# Fitting a nanobody to TRIM40, loop by loop

The chemical problem at this site on the E3 ubiquitin ligase TRIM40 was one of mixed surfaces. A nanobody had to cover greasy side chains, pair with exposed loop backbone and accommodate charges of both signs, all within a small patch.

Target sequence: MNADSDVCPICLCPKRRIVSIRCKHTFCKNCLKDYYAISDVKTCPMCRAPFEYYIRESFGSIRIVFLN

Starting nanobody: QVQLVESGGGLVQAGDSLRLSCAASGRTSGILHMAWFRQAPGKEREFVAAIALFGSGTYYADSVRGRFTISKDNAKNTVNLRMNSLKSEDTAIYYCAAYFATGGPNIVYPEGYDYWGQGTQVTVSS

Structure prediction before any mutation:
């Protein structure tokens, strides 16, 4: 099973619109948002590190989007 | 706290089908995946199948692919395992497991699962 490969750890499907969180793990944007909205735990699905925003990289710039 | 309760095990003959169910209760909102593992006498617990509760992804061990189907009912917090074309080597205690998060990304290892059911026996006679 490929952890940081093309497969999203949340949905177990190919990653789409990939985002990262502070611990550097990556997910589909919508999967991470859905998980955060419903989950009591608010921690990384891969390593349990807490997070409150995700990071999207495009065109050499970094965009930070808060989930709370 | 999450509680997992398996049901549907029994004694069947080779070639038969059987359906296992796993009901999750308690604080279930953080569960990412549910999975089935099995343990035959004298062997280590082995991965059977997993299903993502967010999205539609499934994953199967090679030994059951094409014969077993994992499915979910999110409204009831249940996961089912339909087992077709059963063989004597499928005889085992089948365990339901729930995955919240791990330091390891690999869903086929038992160490990645936070909660476990008590198991249901499946016996396939030849």
């Amino acid at each position: 099973m490929n952890a940081d490969s093309d497969v999203c750890p949340i949905c177990l499907c190919p990653k789409r619109r990939i985002v990262s969180i502070r611990c550097k793990h990556t997910f589909c944007k919508n999967c991470l948002k859905d998980y955060y909205a419903i989950s009591d735990v608010k921690t990384c699905p891969m390593c349990r590190a807490p997070f409150e925003y995700y990071i999207r990289e495009s065109f050499g710039s970094i965009r930070i989007v808060f989930l709370n | 706290q999450v509680q997992l309760v398996e049901s549907g095990g029994g004694l069947v003959q080779a070639g038969d089908s059987l359906r296992l169910s796993c009901a999750a209760s308690g604080r279930t909102s953080g569960i990412l995946h549910m999975a089935w593992f099995r343990q035959a006498p004298g062997k280590e617990r082995e991965f059977v199948a997993a299903i993502a509760l967010f999205g539609s992804g499934t994953y199967y061990a090679d030994s059951v692919r094409g014969r077993f189907t994992i499915s979910k009912d999110n409204a009831k917090n249940t996961v089912n395992l339909r087992m077709n074309s059963l063989k004597s080597e499928d005889t085992a205690i089948y365990y339901c497991a729930a995955y919240f998060a791990t330091g390891g990304p690999n869903i086929v290892y038992p160490e990645g699962y936070d909660y476990w059911g008590q198991g249901t026996q499946v016996t396939v006679s030849s």

All structures and effects here were computed, by comparing modelled interfaces, and none was measured. Numbering runs sequentially along each chain, without an antibody scheme. Every mutation was in the binder, and each variant was built on and compared with the baseline, the best design up to that point.

## Around the target's Cys11 loop

A52P altered a CDR2 alanine that sat against the target's Cys11 and Leu12. The prediction was that it may render the binder less potent than the baseline, and it was dropped. No reliable binding mode emerged. Proline restricts the backbone and removes an amide hydrogen, which may have distorted CDR2.

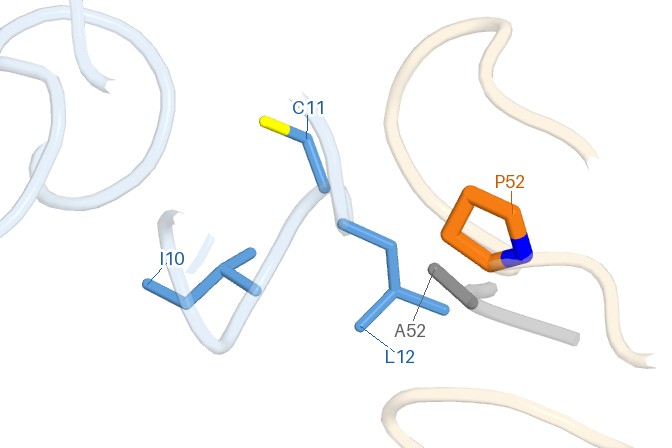
A52P beside the target's Ile10, Cys11 and Leu12, with the old side chain gray, the new one orange and target residues blue. Here and below, any dashes link polar atoms that lie close in one sampled model; the discussion ignores those that don't recur across predictions.

H33A/D114T changed His33, which hydrogen-bonded to the target's Pro9 backbone and touched its Leu12, and Asp114, which formed a salt bridge with the target's Arg48. With both applied, contact was expected to weaken, so neither was kept. The complex could not be modelled with confidence. Alanine cannot replace the histidine's hydrogen bond, nor threonine the charge, but this pair did not separate the two costs.

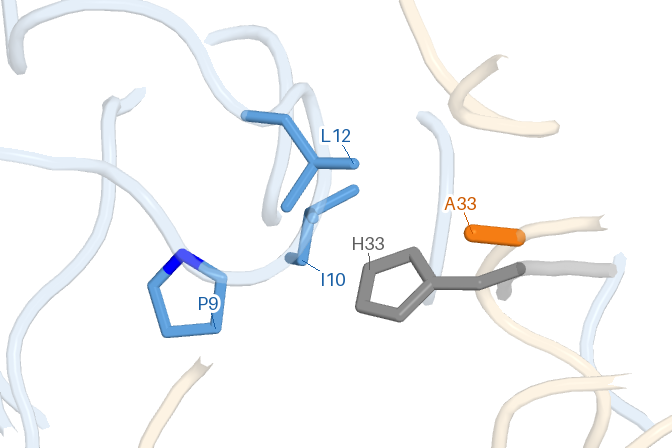
H33A with the target's Pro9, Ile10 and Leu12.

Y59F removed the hydroxyl from a tyrosine resting on the target's Met1. Predicted affinity held about steady, and the baseline stayed. Phe59 made the same contact, suggesting that the hydroxyl added little.

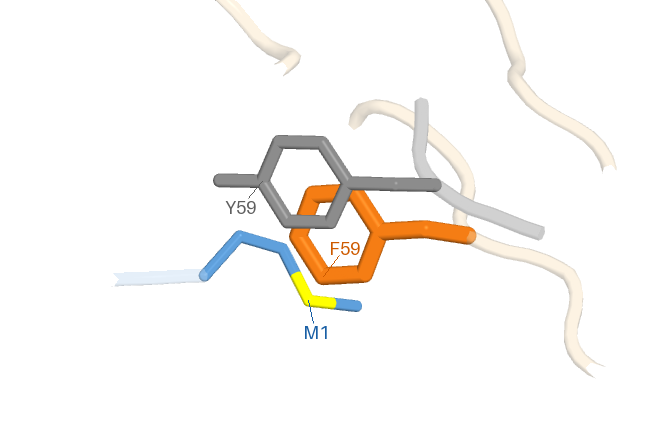
Y59F next to the target's Met1.

## CDR1 and the loops alongside it

G30S/Y99R replaced Gly30, which had no consistent partner, and Tyr99, which hydrogen-bonded to the target's Pro45 backbone. The pair was predicted to render the binder far more potent, and it became the baseline. Ser30 hydrogen-bonded to the target's Ser39 and Asp40, including the Asp40 backbone. Arg99 found no lasting contact, and the binder's Ala101 left the target's Pro45. A small hydroxyl plausibly suited that polar loop, though the gain could not be assigned to either mutation alone.

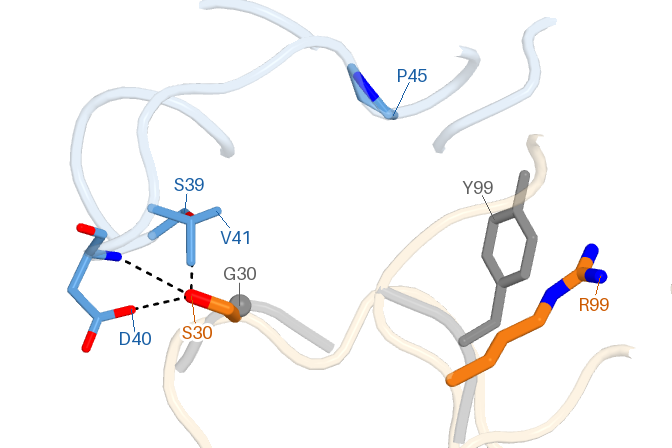
G30S/Y99R with the target's Ser39, Asp40, Val41 and Pro45.

A52F/A101V enlarged two alanines, one against the target's Cys11 and Leu12, the other now against its Arg48. When these were applied, modelled contact weakened sharply, and they were discarded. There was no trustworthy pose to inspect. A phenyl ring may have been too large for the space at 52, although Val101 could also have contributed.

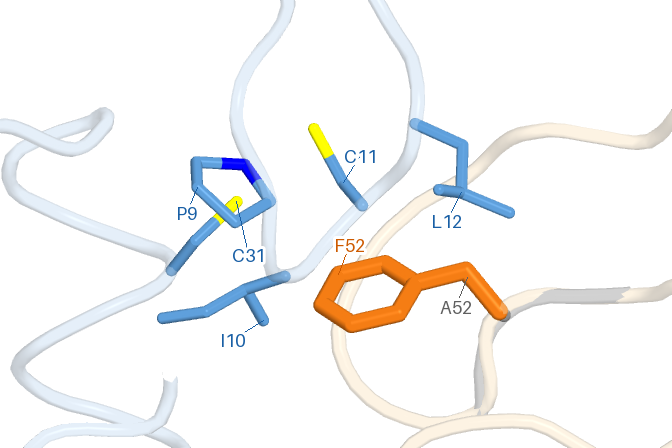
A52F, laid onto the earlier design's pose, with the target's Pro9, Ile10, Cys11, Leu12 and Cys31.

R27Y/S29T/L32R reworked CDR1. Arg27 had paired with the target's Asp40, Ser29 had touched its Ile38, and Leu32 had nestled among its Ile10, Tyr35 and Pro45. Predicted affinity fell steeply, and the baseline stood. The binder's placement became uncertain. Putting a charge into a hydrophobic cluster was a likely cost, as was giving up the salt bridge.

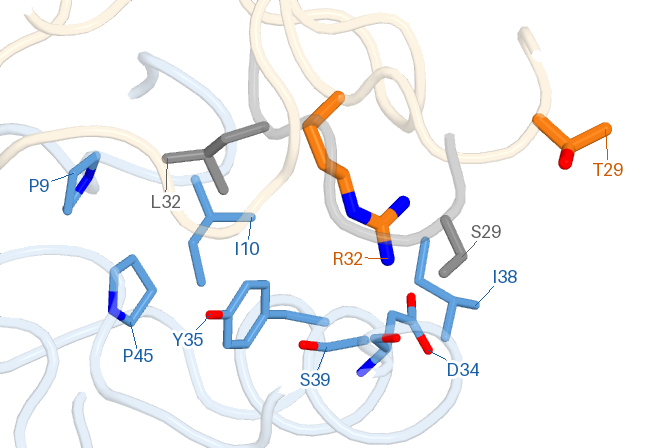
L32R and S29T with the target's Pro9, Ile10, Asp34, Tyr35, Ile38, Ser39 and Pro45.

## The helix face and the Pro45 loop

F54P/T102V/G103R touched both regions. Phe54 lay across the target's Ile10, Asp34, Tyr35 and Ile38, while Thr102 and Gly103 paired backbone to backbone with its Pro45 and Met46. The set was expected to leave the binder far less potent and was not retained. No dependable complex formed in the model. Proline probably covered much less of the helix, and the CDR3 changes may have disturbed the backbone pairing.

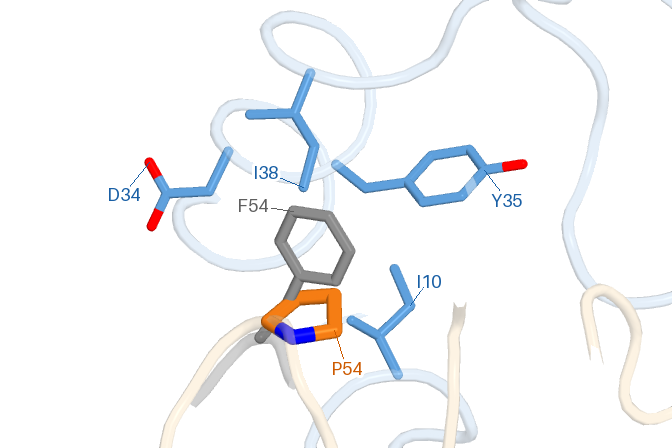
F54P with the target's Ile10, Asp34, Tyr35 and Ile38.

D114Q neutralized an aspartate that, in this baseline, only grazed the target's Arg48. With it applied, computed contact persisted essentially unchanged, so Asp114 stayed. Gln114 had no regular partner. A charge pair at the rim competes with water, which may explain its small value here.

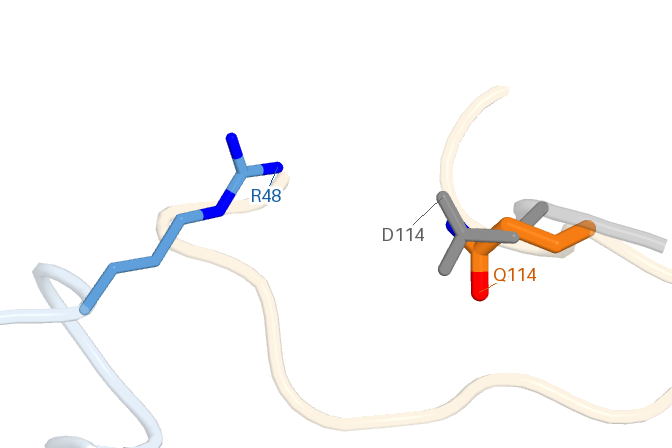
D114Q near the target's Arg48.

S29A/G55A changed Ser29, against the target's Ile38, and Gly55, which just reached its Cys11. A binder carrying both had much lower predicted affinity, and the variant was set aside. Ala55 settled against Cys11 and the Asp114 salt bridge returned, but Ala29 only skimmed Ile38. The binder's Ser30 lost hydrogen bonds to the target's Ser39 and Asp40, and its Leu32 came off the target's Pro45. Either mutation may have shifted CDR1.

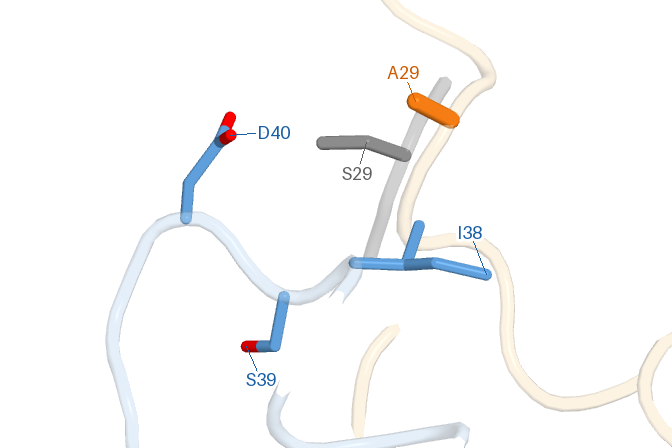
S29A with the target's Ile38, Ser39 and Asp40.

## Along CDR3

F100V/I107V/G112A changed Ile107, which touched the target's Leu12, and two residues without stable contacts. The trio was predicted to make the binder more potent and became the baseline. Val100 brushed the target's Arg48, while Val107 and Ala112 held nothing. Ser30 lost hydrogen bonds to the target's Ser39 and Asp40, and Gly103 lost its bond to the target's Met46. The contacts did not explain the gain, but they suggested that those bonds were dispensable.

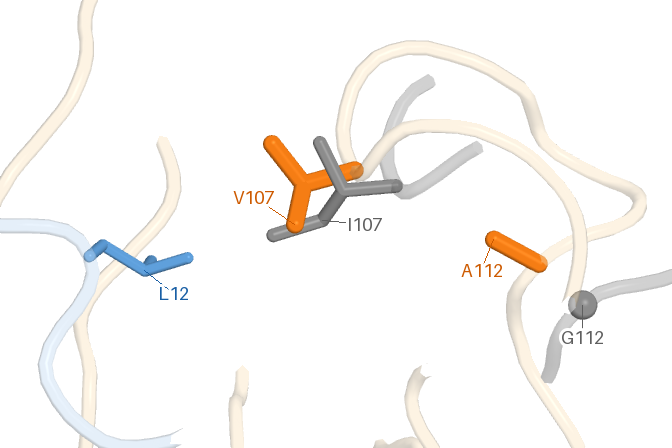
I107V and G112A with the target's Leu12.

T102R replaced a threonine that touched the target's Pro9 and bonded to its Pro45 backbone through both main chain and side chain. Contact was expected to weaken greatly, and Thr102 was retained. Arg102 kept only the main-chain bond, although Gly103 regained the target's Met46. A long cation probably fitted poorly in this spot near the target's Arg48.

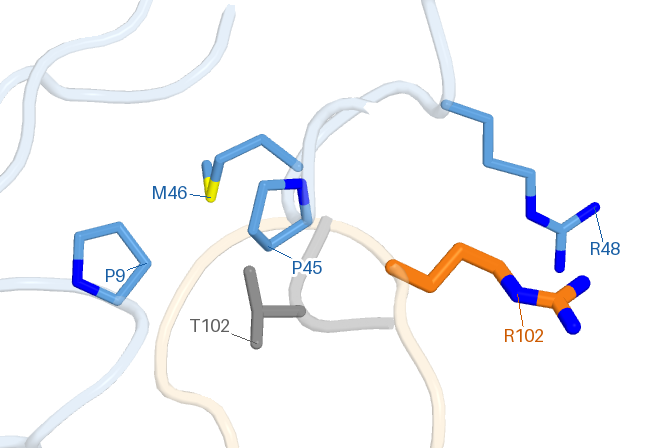
T102R with the target's Pro9, Pro45, Met46 and Arg48.

## Ile38, Tyr35 and their surroundings on the target

S29Y/G57E/V107L altered Ser29, now touching the target's Ile38 and hydrogen-bonded to its Asp40; Gly57, backbone-paired with its Cys11; and the unengaged Val107. Predicted affinity dropped heavily, and none was carried forward. The model gave no convincing arrangement. Tyrosine may have crowded position 29, or glutamate may have upset a turn that relied on glycine.

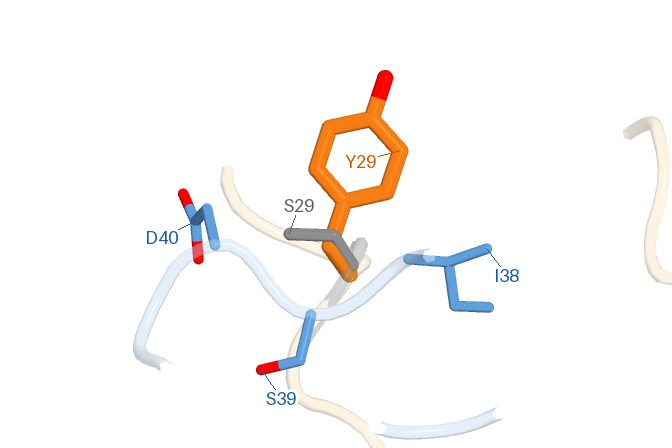
S29Y with the target's Ile38, Ser39 and Asp40.

S29F/F54L changed the same serine along with the phenylalanine spanning the target's Ile10 and helix. The binder was predicted to be far less potent, and the baseline held. Leu54 reached the same residues as before. Phe29 leaned on the target's Asp40 with neither the hydrogen bond nor the Ile38 contact, and Leu32 again left the target's Pro45. A ring against a carboxylate seemed a poor trade, though leucine's smaller surface could also have mattered.

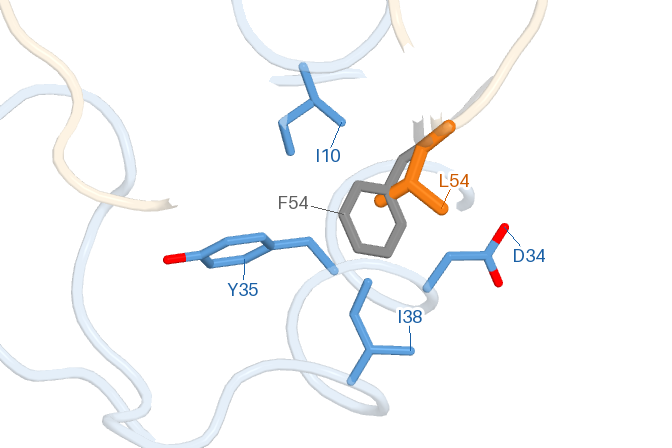
F54L with the target's Ile10, Asp34, Tyr35 and Ile38.

L32P/F54P/S56R replaced both hydrophobic residues that met the target's Ile10 and Tyr35, plus a serine lightly touching its Cys11 and Cys13. With these applied, modelled contact weakened severely, and they were dropped. No credible pose remained. The prolines probably removed packing and reshaped their loops, masking any effect of Arg56.

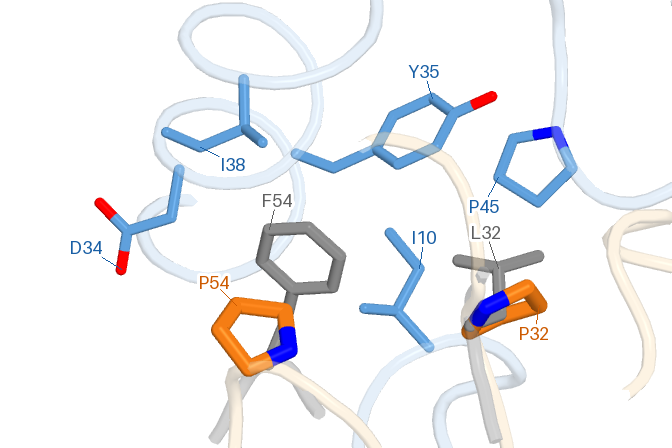
F54P and L32P, laid onto the earlier design's pose, with the target's Ile10, Asp34, Tyr35, Ile38 and Pro45.

## CDR3 beside the target's Arg48

A101P/T102R/E111D changed Ala101, in slight contact with the target's Pro45 and Arg48; Thr102, against its Pro9 and Pro45; and Glu111, which had no partner. Computed affinity fell a long way, so the baseline remained. Pro101 met the target's Tyr35 and Pro45 and made a backbone hydrogen bond to its Arg48, and Gly103 regained its Met46. However, Leu32 lost the target's Pro45, Asp111 stayed unengaged, and Arg102 sat close to the like-charged Arg48. Since T102R alone had fared badly, it was the likeliest cause.

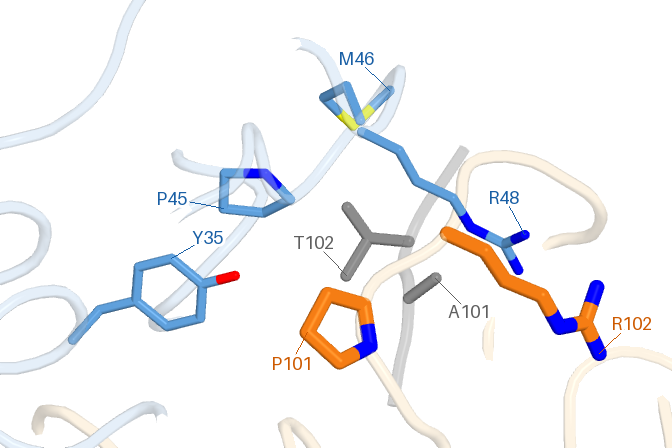
T102R and A101P, with the old binder laid onto the new pose, beside the target's Tyr35, Pro45, Met46 and Arg48.

P105L replaced a proline with no persistent target contact in this baseline. It was predicted to render the binder more potent and was adopted as the baseline. Leu105 also stayed clear of the target, but Gly103 recovered its bond to the target's Met46 and Asp114 its salt bridge. Thr102 gave up the target's Pro9 and its side-chain bond. Releasing the proline's constraint may have let CDR3 settle differently. Thr102's lost contacts were apparently affordable, which pointed to arginine itself as the trouble with T102R.

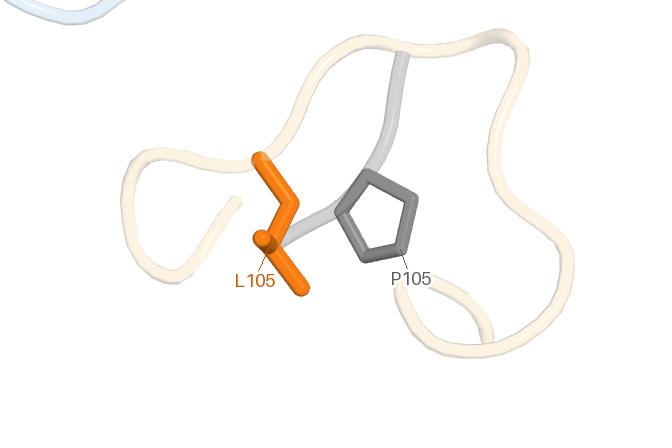
P105L, with no target residue close enough to be drawn.

D114Y replaced the aspartate that was once again paired with the target's Arg48. Contact was expected to persist at about the same strength, and the baseline was kept. Tyr114 engaged nothing consistently, and Ser30 lost a contact with the target's Val41. Together with D114Q, this suggested that the salt bridge was optional, and that H33A had probably caused the earlier H33A/D114T loss.

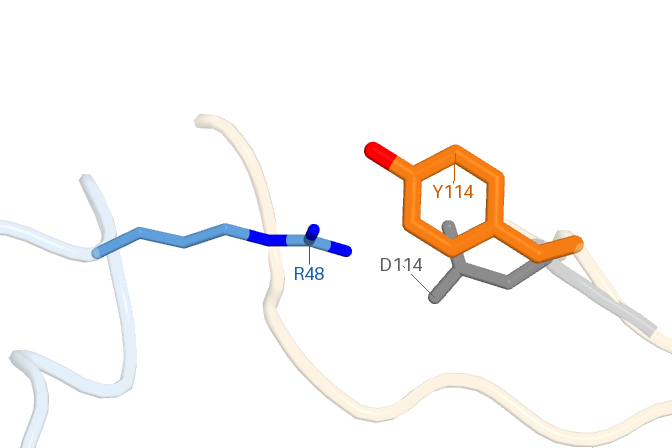
D114Y near the target's Arg48.

## The edges of the site

S29L/V100M enlarged Ser29, which touched the target's Ile38 and bonded to its Asp40 backbone, and Val100, which grazed its Pro45 and Arg48. With both, predicted affinity fell sharply, and they were rejected. The docking was too uncertain to interpret. Leucine lacks the hydroxyl and needs more room, though methionine's share was unknown.

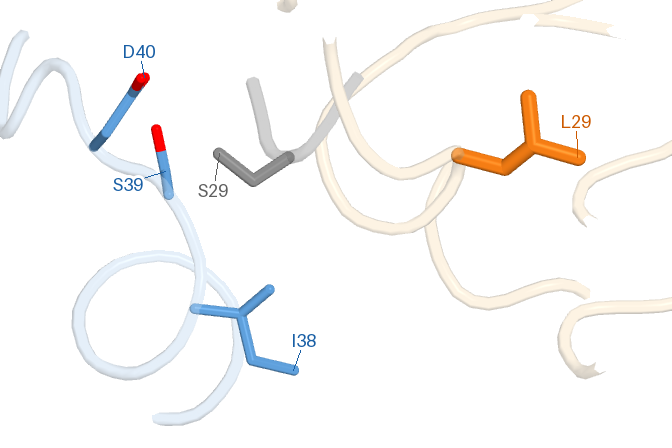
S29L, laid onto the earlier design's pose, with the target's Ile38, Ser39 and Asp40.

Y59T/V107S put small polar residues at two positions that no longer held the target. The binder was predicted to be about equally potent, and the baseline stayed. Neither new residue made a lasting contact, consistent with both lying outside the working interface.

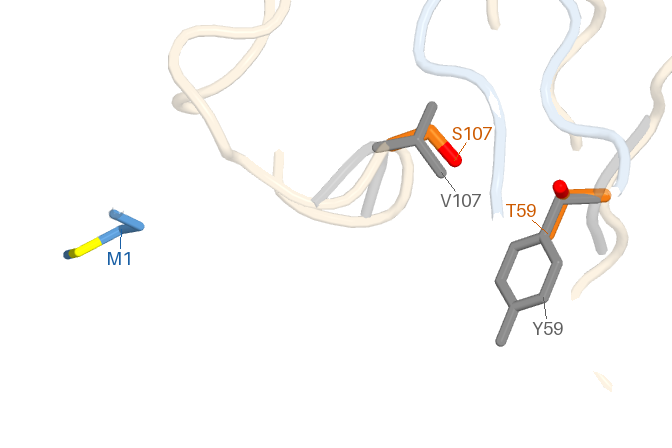
Y59T and V107S with the target's Met1.

## What the target wants

The best design was the P105L baseline, carrying G30S/Y99R/F100V/P105L/I107V/G112A. Its interface was modelled with confidence, and it was predicted to bind far better than the starting nanobody.

Final sequence: QVQLVESGGGLVQAGDSLRLSCAASGRTSSILHMAWFRQAPGKEREFVAAIALFGSGTYYADSVRGRFTISKDNAKNTVNLRMNSLKSEDTAIYYCAARVATGGLNVVYPEAYDYWGQGTQVTVSS

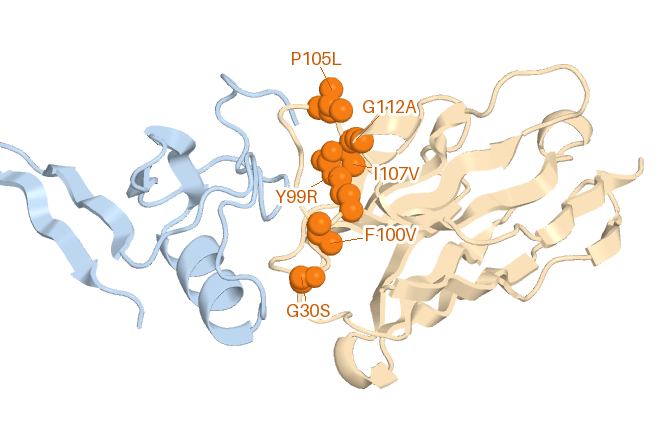
The whole final complex, target pale blue and binder pale orange, with side chains that differ from the start as orange spheres.

The predictions favored a hydrophobic core of binder Leu32 and Phe54 over the target's Ile10, Tyr35, Ile38 and Pro45. Beside it, they favored His33 bonding to the target's Pro9 and Ile10 backbone, a small Ala52 against its Cys11 and Leu12, and Gly57 pairing with its Cys11. Most of this evidence came from combined mutations.

Near the target's Asp40, the favored designs kept Arg27 and small serines at 29 and 30. Every variant that replaced Ser29 did far worse, though always alongside other changes. In CDR3, the predictions favored compact, uncharged Thr102 and Gly103 along the target's Pro45 and Met46 backbone, and leucine over proline at 105. Binder positions 59, 107 and 114 appeared tolerant.

The predictions argued against proline at 32, 52 or 54, bulk at 29 or 52, a charge in the hydrophobic core, and arginine at 102 beside the target's Arg48.